# Substitutions in a minibinder against a DUF3870 domain-containing protein

The starting design was a helical minibinder of 92 residues that rested its first two helices against the target, a DUF3870 domain-containing protein.

Target sequence: MGVTKTVFIAGYARLPQGMAAKHMFESMTITAEIEPKYGVILAADCTLITELGKNFIRQLLRGYSLNDGIEGLIDAVHQSYKGKATSALIAALRDLDHQYHSMHKG

Starting binder: SPALSPRARTALASARKYFEGGLPKAALTLLRAFRREILKQLASGKVTPSERRELERSIREGDALRERFIAEALRNSPDFTEADAADFRRLD

Predicted complex (target, then binder):
């Protein structure tokens, strides 16, 4: 009976804050511990400032399979998170997904 | 079950491990992967009638295990909700 070692992967985004403030950026890091065979997120965290915001990400990501694609998580953010960081969260999720799938390239 | 592929065996073992470790959502996601691996074997056309019966039994056993995990998670895991249960009962 085999035990698969977990991996830690991070997604990162840095987005401008609106058109008039082109030198201002919203940044976001999402870190996840992943079972790599099925892409199952075991634990996650992020750089949202409040514990309530961090817990939203923790609960949203826990148990999700990246082998199912990232759009389910993006849809959930759109539906459930209404804040200034929404675009940065989504961009960081896409980067996380990219990093995970890049691990499988030969 | 000797008919299970190595991928299916690993998924089931990992599901049990993560459930015992207090990660019911990860466990249930791996049970979904277990079921998918068995369906993949059945669709391959490479199973004998005896192996087909064993794999179909394994699906039923996995489905029963999923319901037991859900019931226990609803009782014991404060972050596991009825919405989560509904999501994991959907097999498509």
């Amino acid at each position: 009976m085999g035990v698969t070692k977990t991996v830690f992967i991070a997604g990162y985004a840095r987005l401008p804050q609106g058109m008039a403030a082109k030198h201002m950026f919203e940044s976001m890091t999402i870190t996840a511990e992943i079972e790599p065979k099925y892409g199952v997120i075991l634990a996650a965290d992020c750089t949202l400032i409040t514990e309530l915001g961090k817990n939203f990400i923790r609960q949203l990501l826990r148990g999700y399979s990246l082998n199912d694609g990232i759009e389910g998580l993006i849809d959930a953010v759109h539906q459930s998170y209404k804040g200034k960081a929404t675009s940065a969260l989504i961009a960081a999720l896409r980067d996380l997904d990219h990093q995970y799938h890049s691990m499988h390239k030969g | 079950s000797p008919a299970l592929s190595p991928r299916a065996r690993t998924a089931l073992a990992s599901a049990r491990k993560y459930f015992e470790g207090g990660l019911p959502k990860a466990a249930l996601t791996l049970l979904r992967a277990f079921r998918r691996e068995i369906l993949k074997q059945l669709a391959s056309g490479k199973v004998t009638p005896s192996e087909r019966r064993e794999l179909e039994r394994s699906i039923r056993e996995g489905d029963a295990l999923r319901e037991r995990f859900i019931a226990e998670a609803l009782r014991n895991s404060p972050d596991f909700t009825e919405a989560d249960a509904a999501d994991f009962r959907r097999l498509d």

Binder residues R7, A11, L30, A33 and E37 surrounded Y38 in a target loop. On the target's strands, V40 met binder T29 and L30, while L42 met binder Y18 and L23. Binder K17 lay against target V3, binder R36 formed a salt bridge with target D68, and binder D79 hydrogen-bonded to target Q59.

All structures were computer models, and effects on binding were predicted from them, not measured. Each mutant was compared with the parent, the best design up to that point. Substitutions always refer to the binder.

## R7Y+T29S+R32N

R7Y+T29S+R32N was predicted to be strongly deleterious, and the mutant could not be placed reliably on the target. In the parent, R7 had touched target K37 and made a backbone hydrogen bond with target Y38. T29 had contacted target V40 and G63, and R32 had grazed target D68. Disturbing both helices may have cost too much, but the individual effects could not be separated.

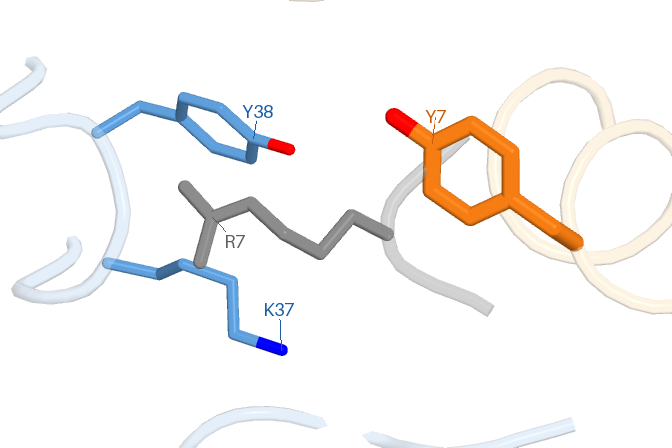
R7Y near target K37 and Y38, with the mutant overlaid on the parent's pose, the old side chain gray, the new one orange and target residues blue. In every panel, a dashed line is a polar contact in that particular model; the text counts only contacts that most of the models share.

## R36E

With R36E, the modelled interaction got weaker. The helix 2 arginine had paired with target D68, whereas glutamate found no lasting partner. The charge reversal removed a salt bridge and probably added repulsion between carboxylates.

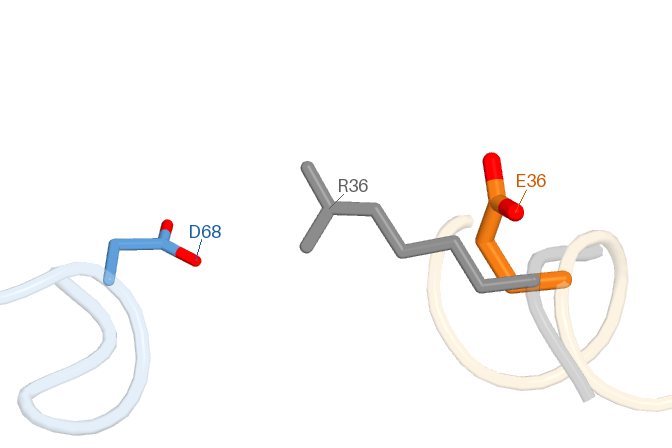
R36E beside target D68.

## R9Q+L30F

R9Q+L30F outperformed the starting design in silico and became the parent. On helix 2, F30 kept leucine's contacts with target Y38 and V40 and also reached E35. Binder Y18 stopped packing against that glutamate, as did binder D79 against target Q59. Position 9 had no stable target contact in either form, so fuller packing by the aromatic ring was the likelier explanation, although L30F was not tested alone.

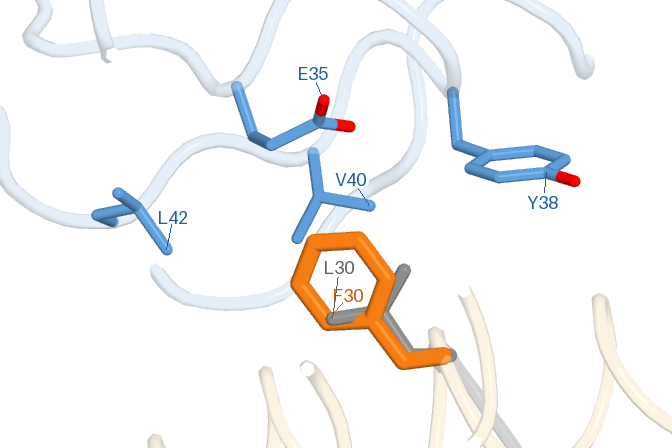
L30F among target E35, Y38, V40 and L42.

## L23V

L23V was predicted to destabilize the complex severely. In the loop between the first two helices, both leucine and valine lay against target R62, while farther away binder R7 lost contact with target K37. The shorter, β-branched valine may have distorted the loop, but the contacts hardly explained so large an effect.

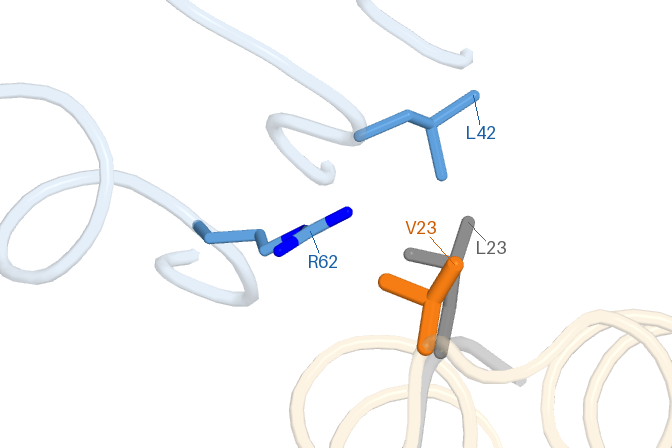
L23V with target L42 and R62.

## F30V+R36W

The modelled interaction became much weaker with F30V+R36W. V30 still touched target Y38 but no longer reached E35 or V40, and W36 offered nothing in place of the salt bridge to target D68. Binder R7 also left target K37, and binder A11 and E37 lost their packing and hydrogen bond, respectively, with target Y38. Reduced hydrophobic bulk and a missing charge pair probably both contributed.

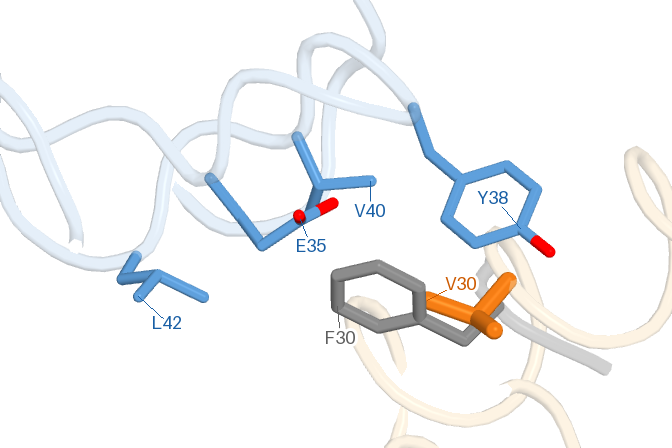
F30V facing target E35, Y38, V40 and L42.

## K25R

K25R underperformed the parent by a wide margin in silico. Lysine and arginine at this helix 2 position both only brushed target Q59, R62 and G63, so the contacts gave no explanation. Conserving the charge was not enough to preserve the predicted binding.

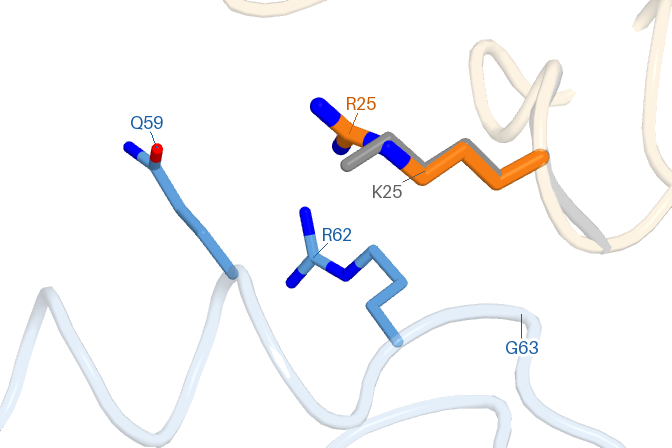
K25R near target Q59, R62 and G63.

## A33I+L39N+A71R

A33I+L39N+A71R was predicted to stabilize the complex, and all three substitutions were carried forward. Of these positions, only 33 consistently touched the target, and isoleucine plausibly covered the Y38 ring better than alanine had. Indirect effects of N39 in helix 2 or R71 in helix 3 remained possible.

Other contacts shifted too. Binder R7 gained packing against target Y38, while binder A11 lost its packing and E37 its hydrogen bond there. Binder D79 returned to target Q59, and a salt bridge that binder R32 had made with target D68 in the parent disappeared.

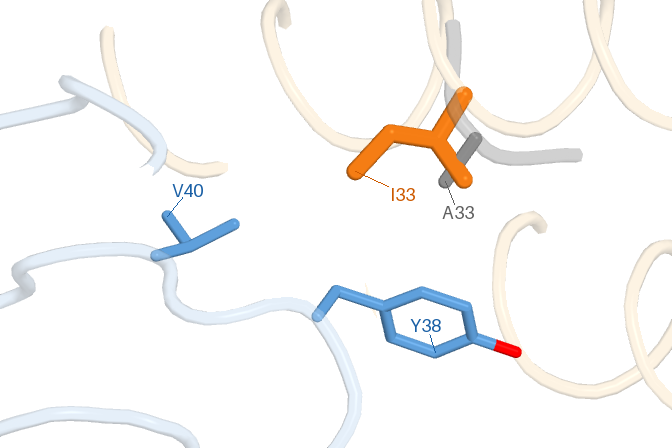
A33I beside target Y38 and V40.

## A11S+F30Y+R36P

Predictions marked A11S+F30Y+R36P as very harmful, and no dependable binding geometry emerged. Proline could not replace arginine's salt bridge to target D68 and probably disrupted helix 2. The other substitutions added hydroxyl groups near target Y38, which would be costly to bury without partners. Any of these could have contributed.

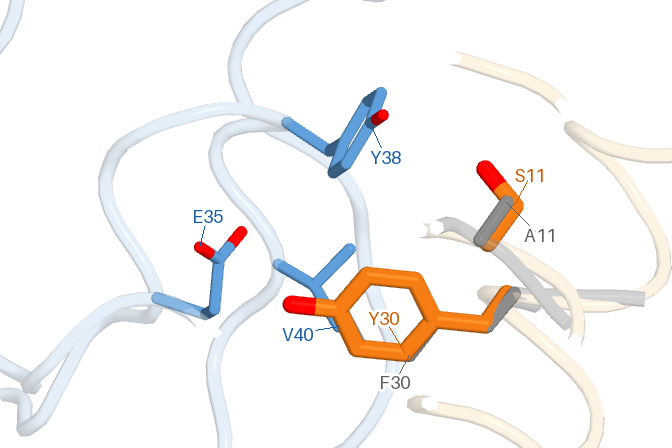
F30Y and A11S, overlaid on the parent's pose, with target E35, Y38 and V40.

## T29S

T29S weakened the modelled interaction. Serine kept the hydrogen bond from helix 2 to the backbone of target G63 and packed against both V40 and G63, so no lost contact accounted for the result. Threonine's extra methyl group may have filled the space better or held the hydroxyl in position.

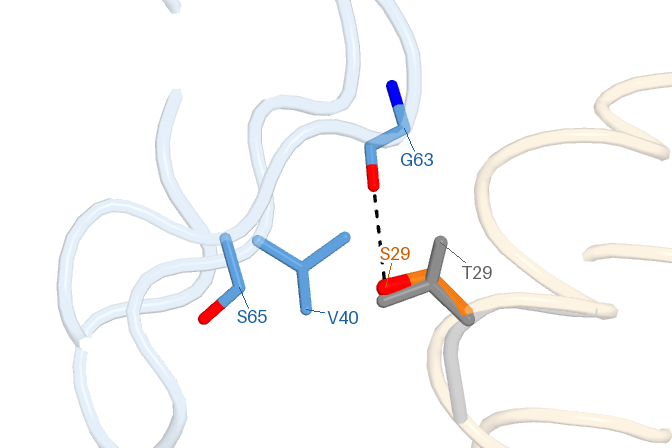
T29S with target V40, G63 and S65.

## K17Y+Y18R+E20G

K17Y+Y18R+E20G was predicted to destabilize the complex greatly, leaving the binder's placement uncertain. On helix 1 of the parent, K17 had rested on target V3 and Y18 on target L42, while E20 had no regular partner on the target. A charge beside the hydrophobic L42 and a helix-loosening glycine were both plausible liabilities, but this mutant isolated none of its substitutions.

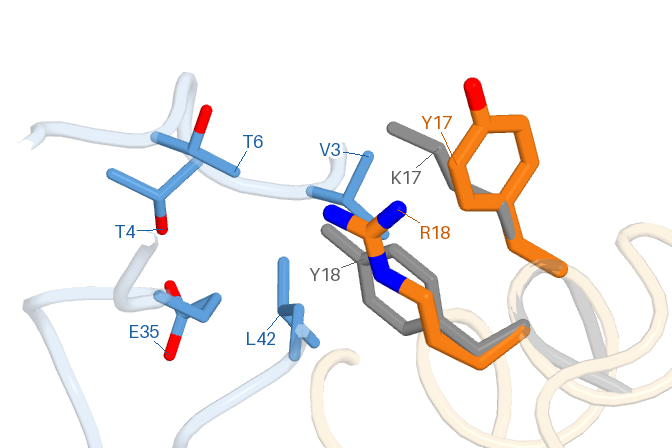
Y18R and K17Y, superimposed on the parent's pose, near target V3, T4, T6, E35 and L42.

## P49G

P49G was predicted to be neutral, and the parent was kept. Neither proline nor glycine at this helix 3 position engaged the target, consistent with a site outside the interface.

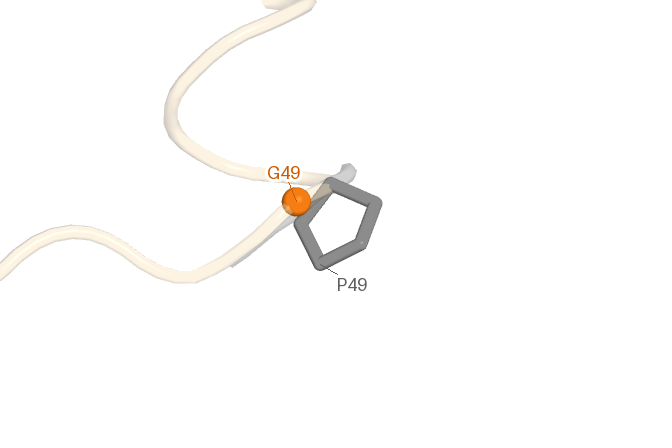
P49G, with no target residue close enough to be drawn.

## T10L

The modelled interaction got stronger with T10L, which was carried forward. Threonine on helix 1 had touched only target Y38, whereas leucine also reached M1, V3 and K37. The longer nonpolar side chain appeared to bridge the target's N-terminus and its Y38 loop. Leucine's greater helix propensity may have helped as well.

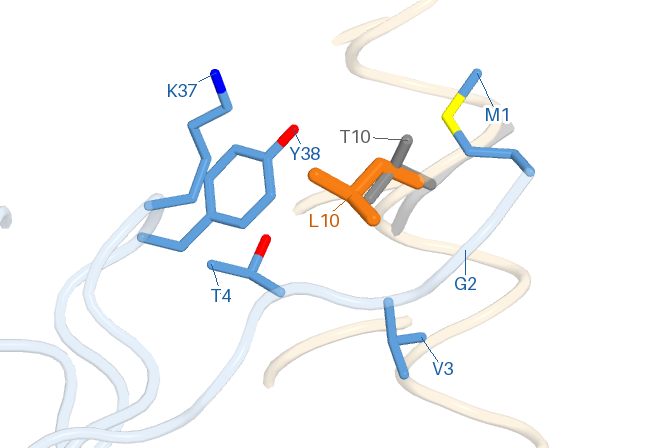
T10L among target M1, V3, K37 and Y38.

## K17Y+Y18R

K17Y+Y18R was predicted to be highly deleterious. No reliable bound arrangement was found, so the fate of the contacts with target V3 and L42 could not be followed. Because binder E20 was intact this time, the pair evidently did not need the glycine to upset the model.

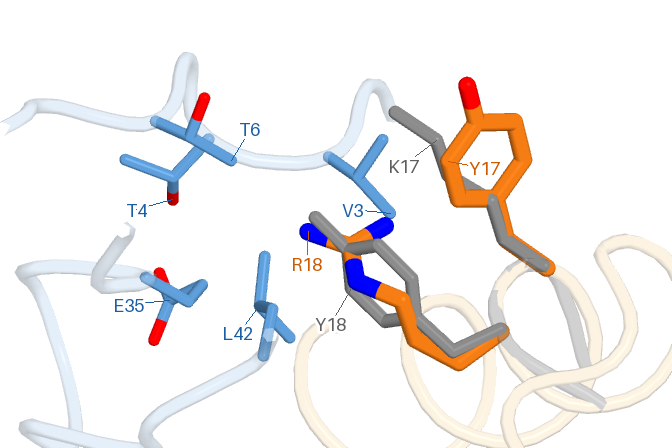
Y18R and K17Y, overlaid on the parent's pose, with target V3, T4, T6, E35 and L42.

## L10E+F30L

In silico, L10E+F30L badly underperformed the parent. E10 formed a salt bridge with target K37 but gave up M1, V3 and Y38. L30 no longer reached target E35, and binder T29 lost its packing on target V40. Binder A11 gained contacts with target Y38, as did binder Y18 with target E35. These gains and the new charge pair apparently could not repay the lost packing, though the share of each substitution was unknown.

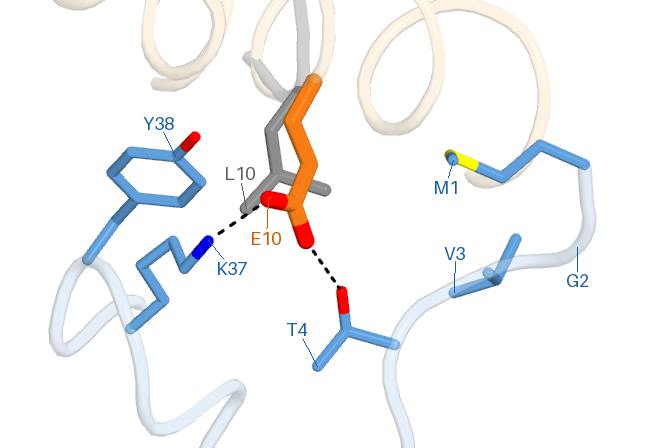
L10E near target M1, V3, K37 and Y38.

## K17Y

K17Y alone was predicted to be beneficial, and this mutant became the parent. Tyrosine lay against target V3 just as lysine had, so no new partner explained the gain, but its ring may have offered valine a broader nonpolar surface. The result pointed to Y18R, alone or in combination with Y17, as the likely problem in the earlier mutants carrying both.

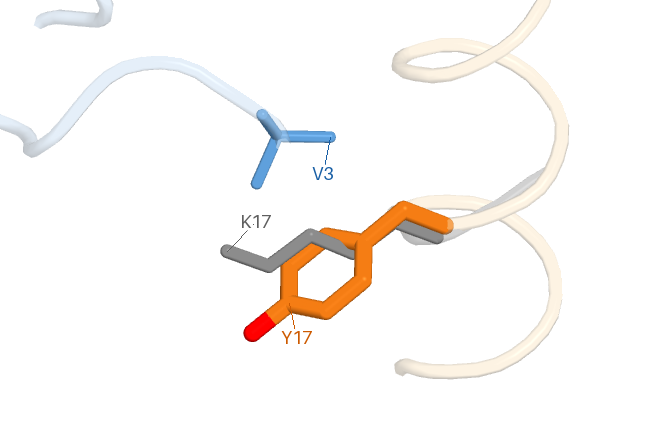
K17Y beside target V3.

## D79E+L91T

D79E+L91T left the modelled interaction about the same and was not adopted. In a binder loop, D79 had only grazed target Q59. The longer glutamate packed against it, hydrogen-bonded to it and formed a salt bridge with target R62. Position 91, also in a loop, stayed off the interface. The new polar contacts may have only just offset the cost of shedding water and ordering a flexible side chain.

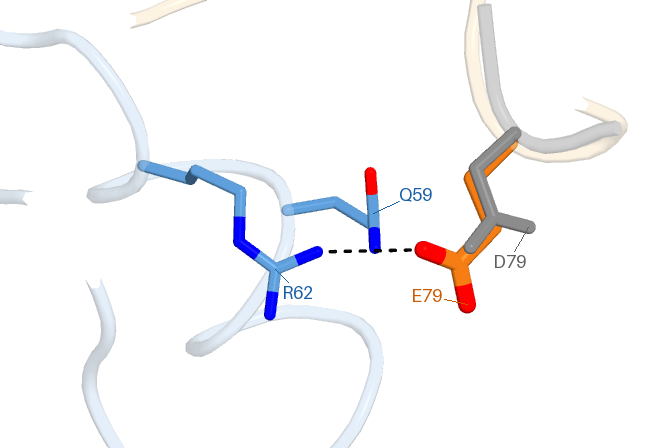
D79E with target Q59 and R62.

## S14T+D79L

S14T+D79L was predicted to be very harmful. Position 14 on helix 1 still made only glancing contact with target V3, and L79 settled against target Q59. However, target Y38 lost its packing with binder R7 and L10, along with the backbone hydrogen bond to R7. The β-branched threonine may have nudged helix 1, although an effect of L79 could not be excluded.

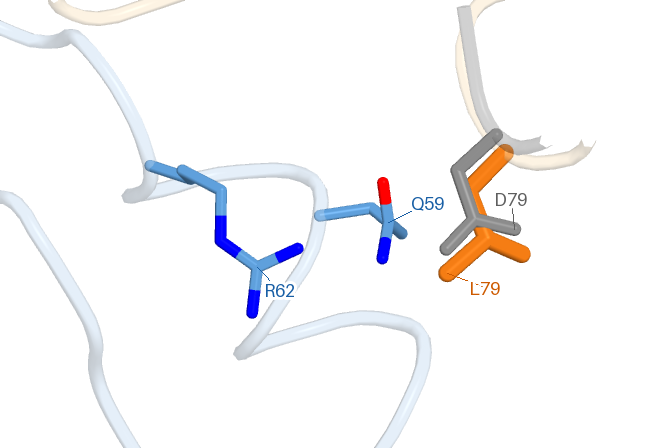
D79L near target Q59 and R62.

## The final design and what the target wants

The best design was R9Q+T10L+K17Y+L30F+A33I+L39N+A71R. It far outperformed the starting design in silico, and its interface was modelled with confidence.

Final binder: SPALSPRAQLALASARYYFEGGLPKAALTFLRIFRREINKQLASGKVTPSERRELERSIREGDALRERFIREALRNSPDFTEADAADFRRLD

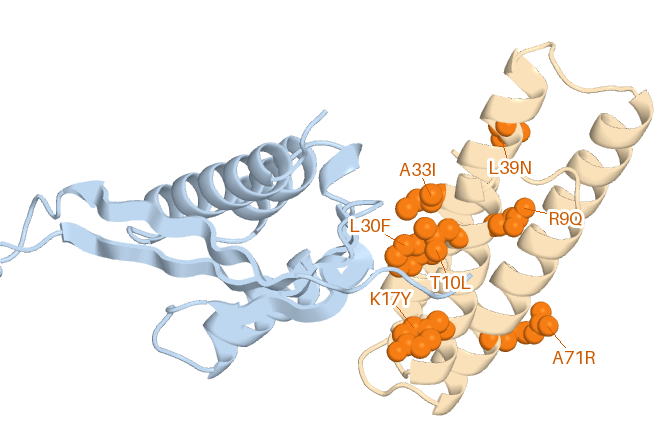
The whole final complex, with the target pale blue, the binder pale orange and side chains that differ from the start as orange spheres.

The predictions favored generous nonpolar packing around target Y38, V40 and the N-terminus. On the binder, that meant leucine at 10 and tyrosine at 17, each supported by a single substitution, and phenylalanine at 30 and isoleucine at 33, supported only in combinations. They also favored keeping binder R7 and A11 against target Y38, the aromatic Y18 against target L42, T29 hydrogen-bonded to the target G63 backbone, and the positive R36 opposite target D68.

The models argued against a negative charge at binder position 36 and against the seemingly mild L23V, K25R and T29S. With less certainty, since the changes came in groups, they disfavored charged residues at 10 or 18, smaller side chains at 30, proline within helix 2 and S14T+D79L. Extra polar contacts from position 79 brought no evident predicted gain.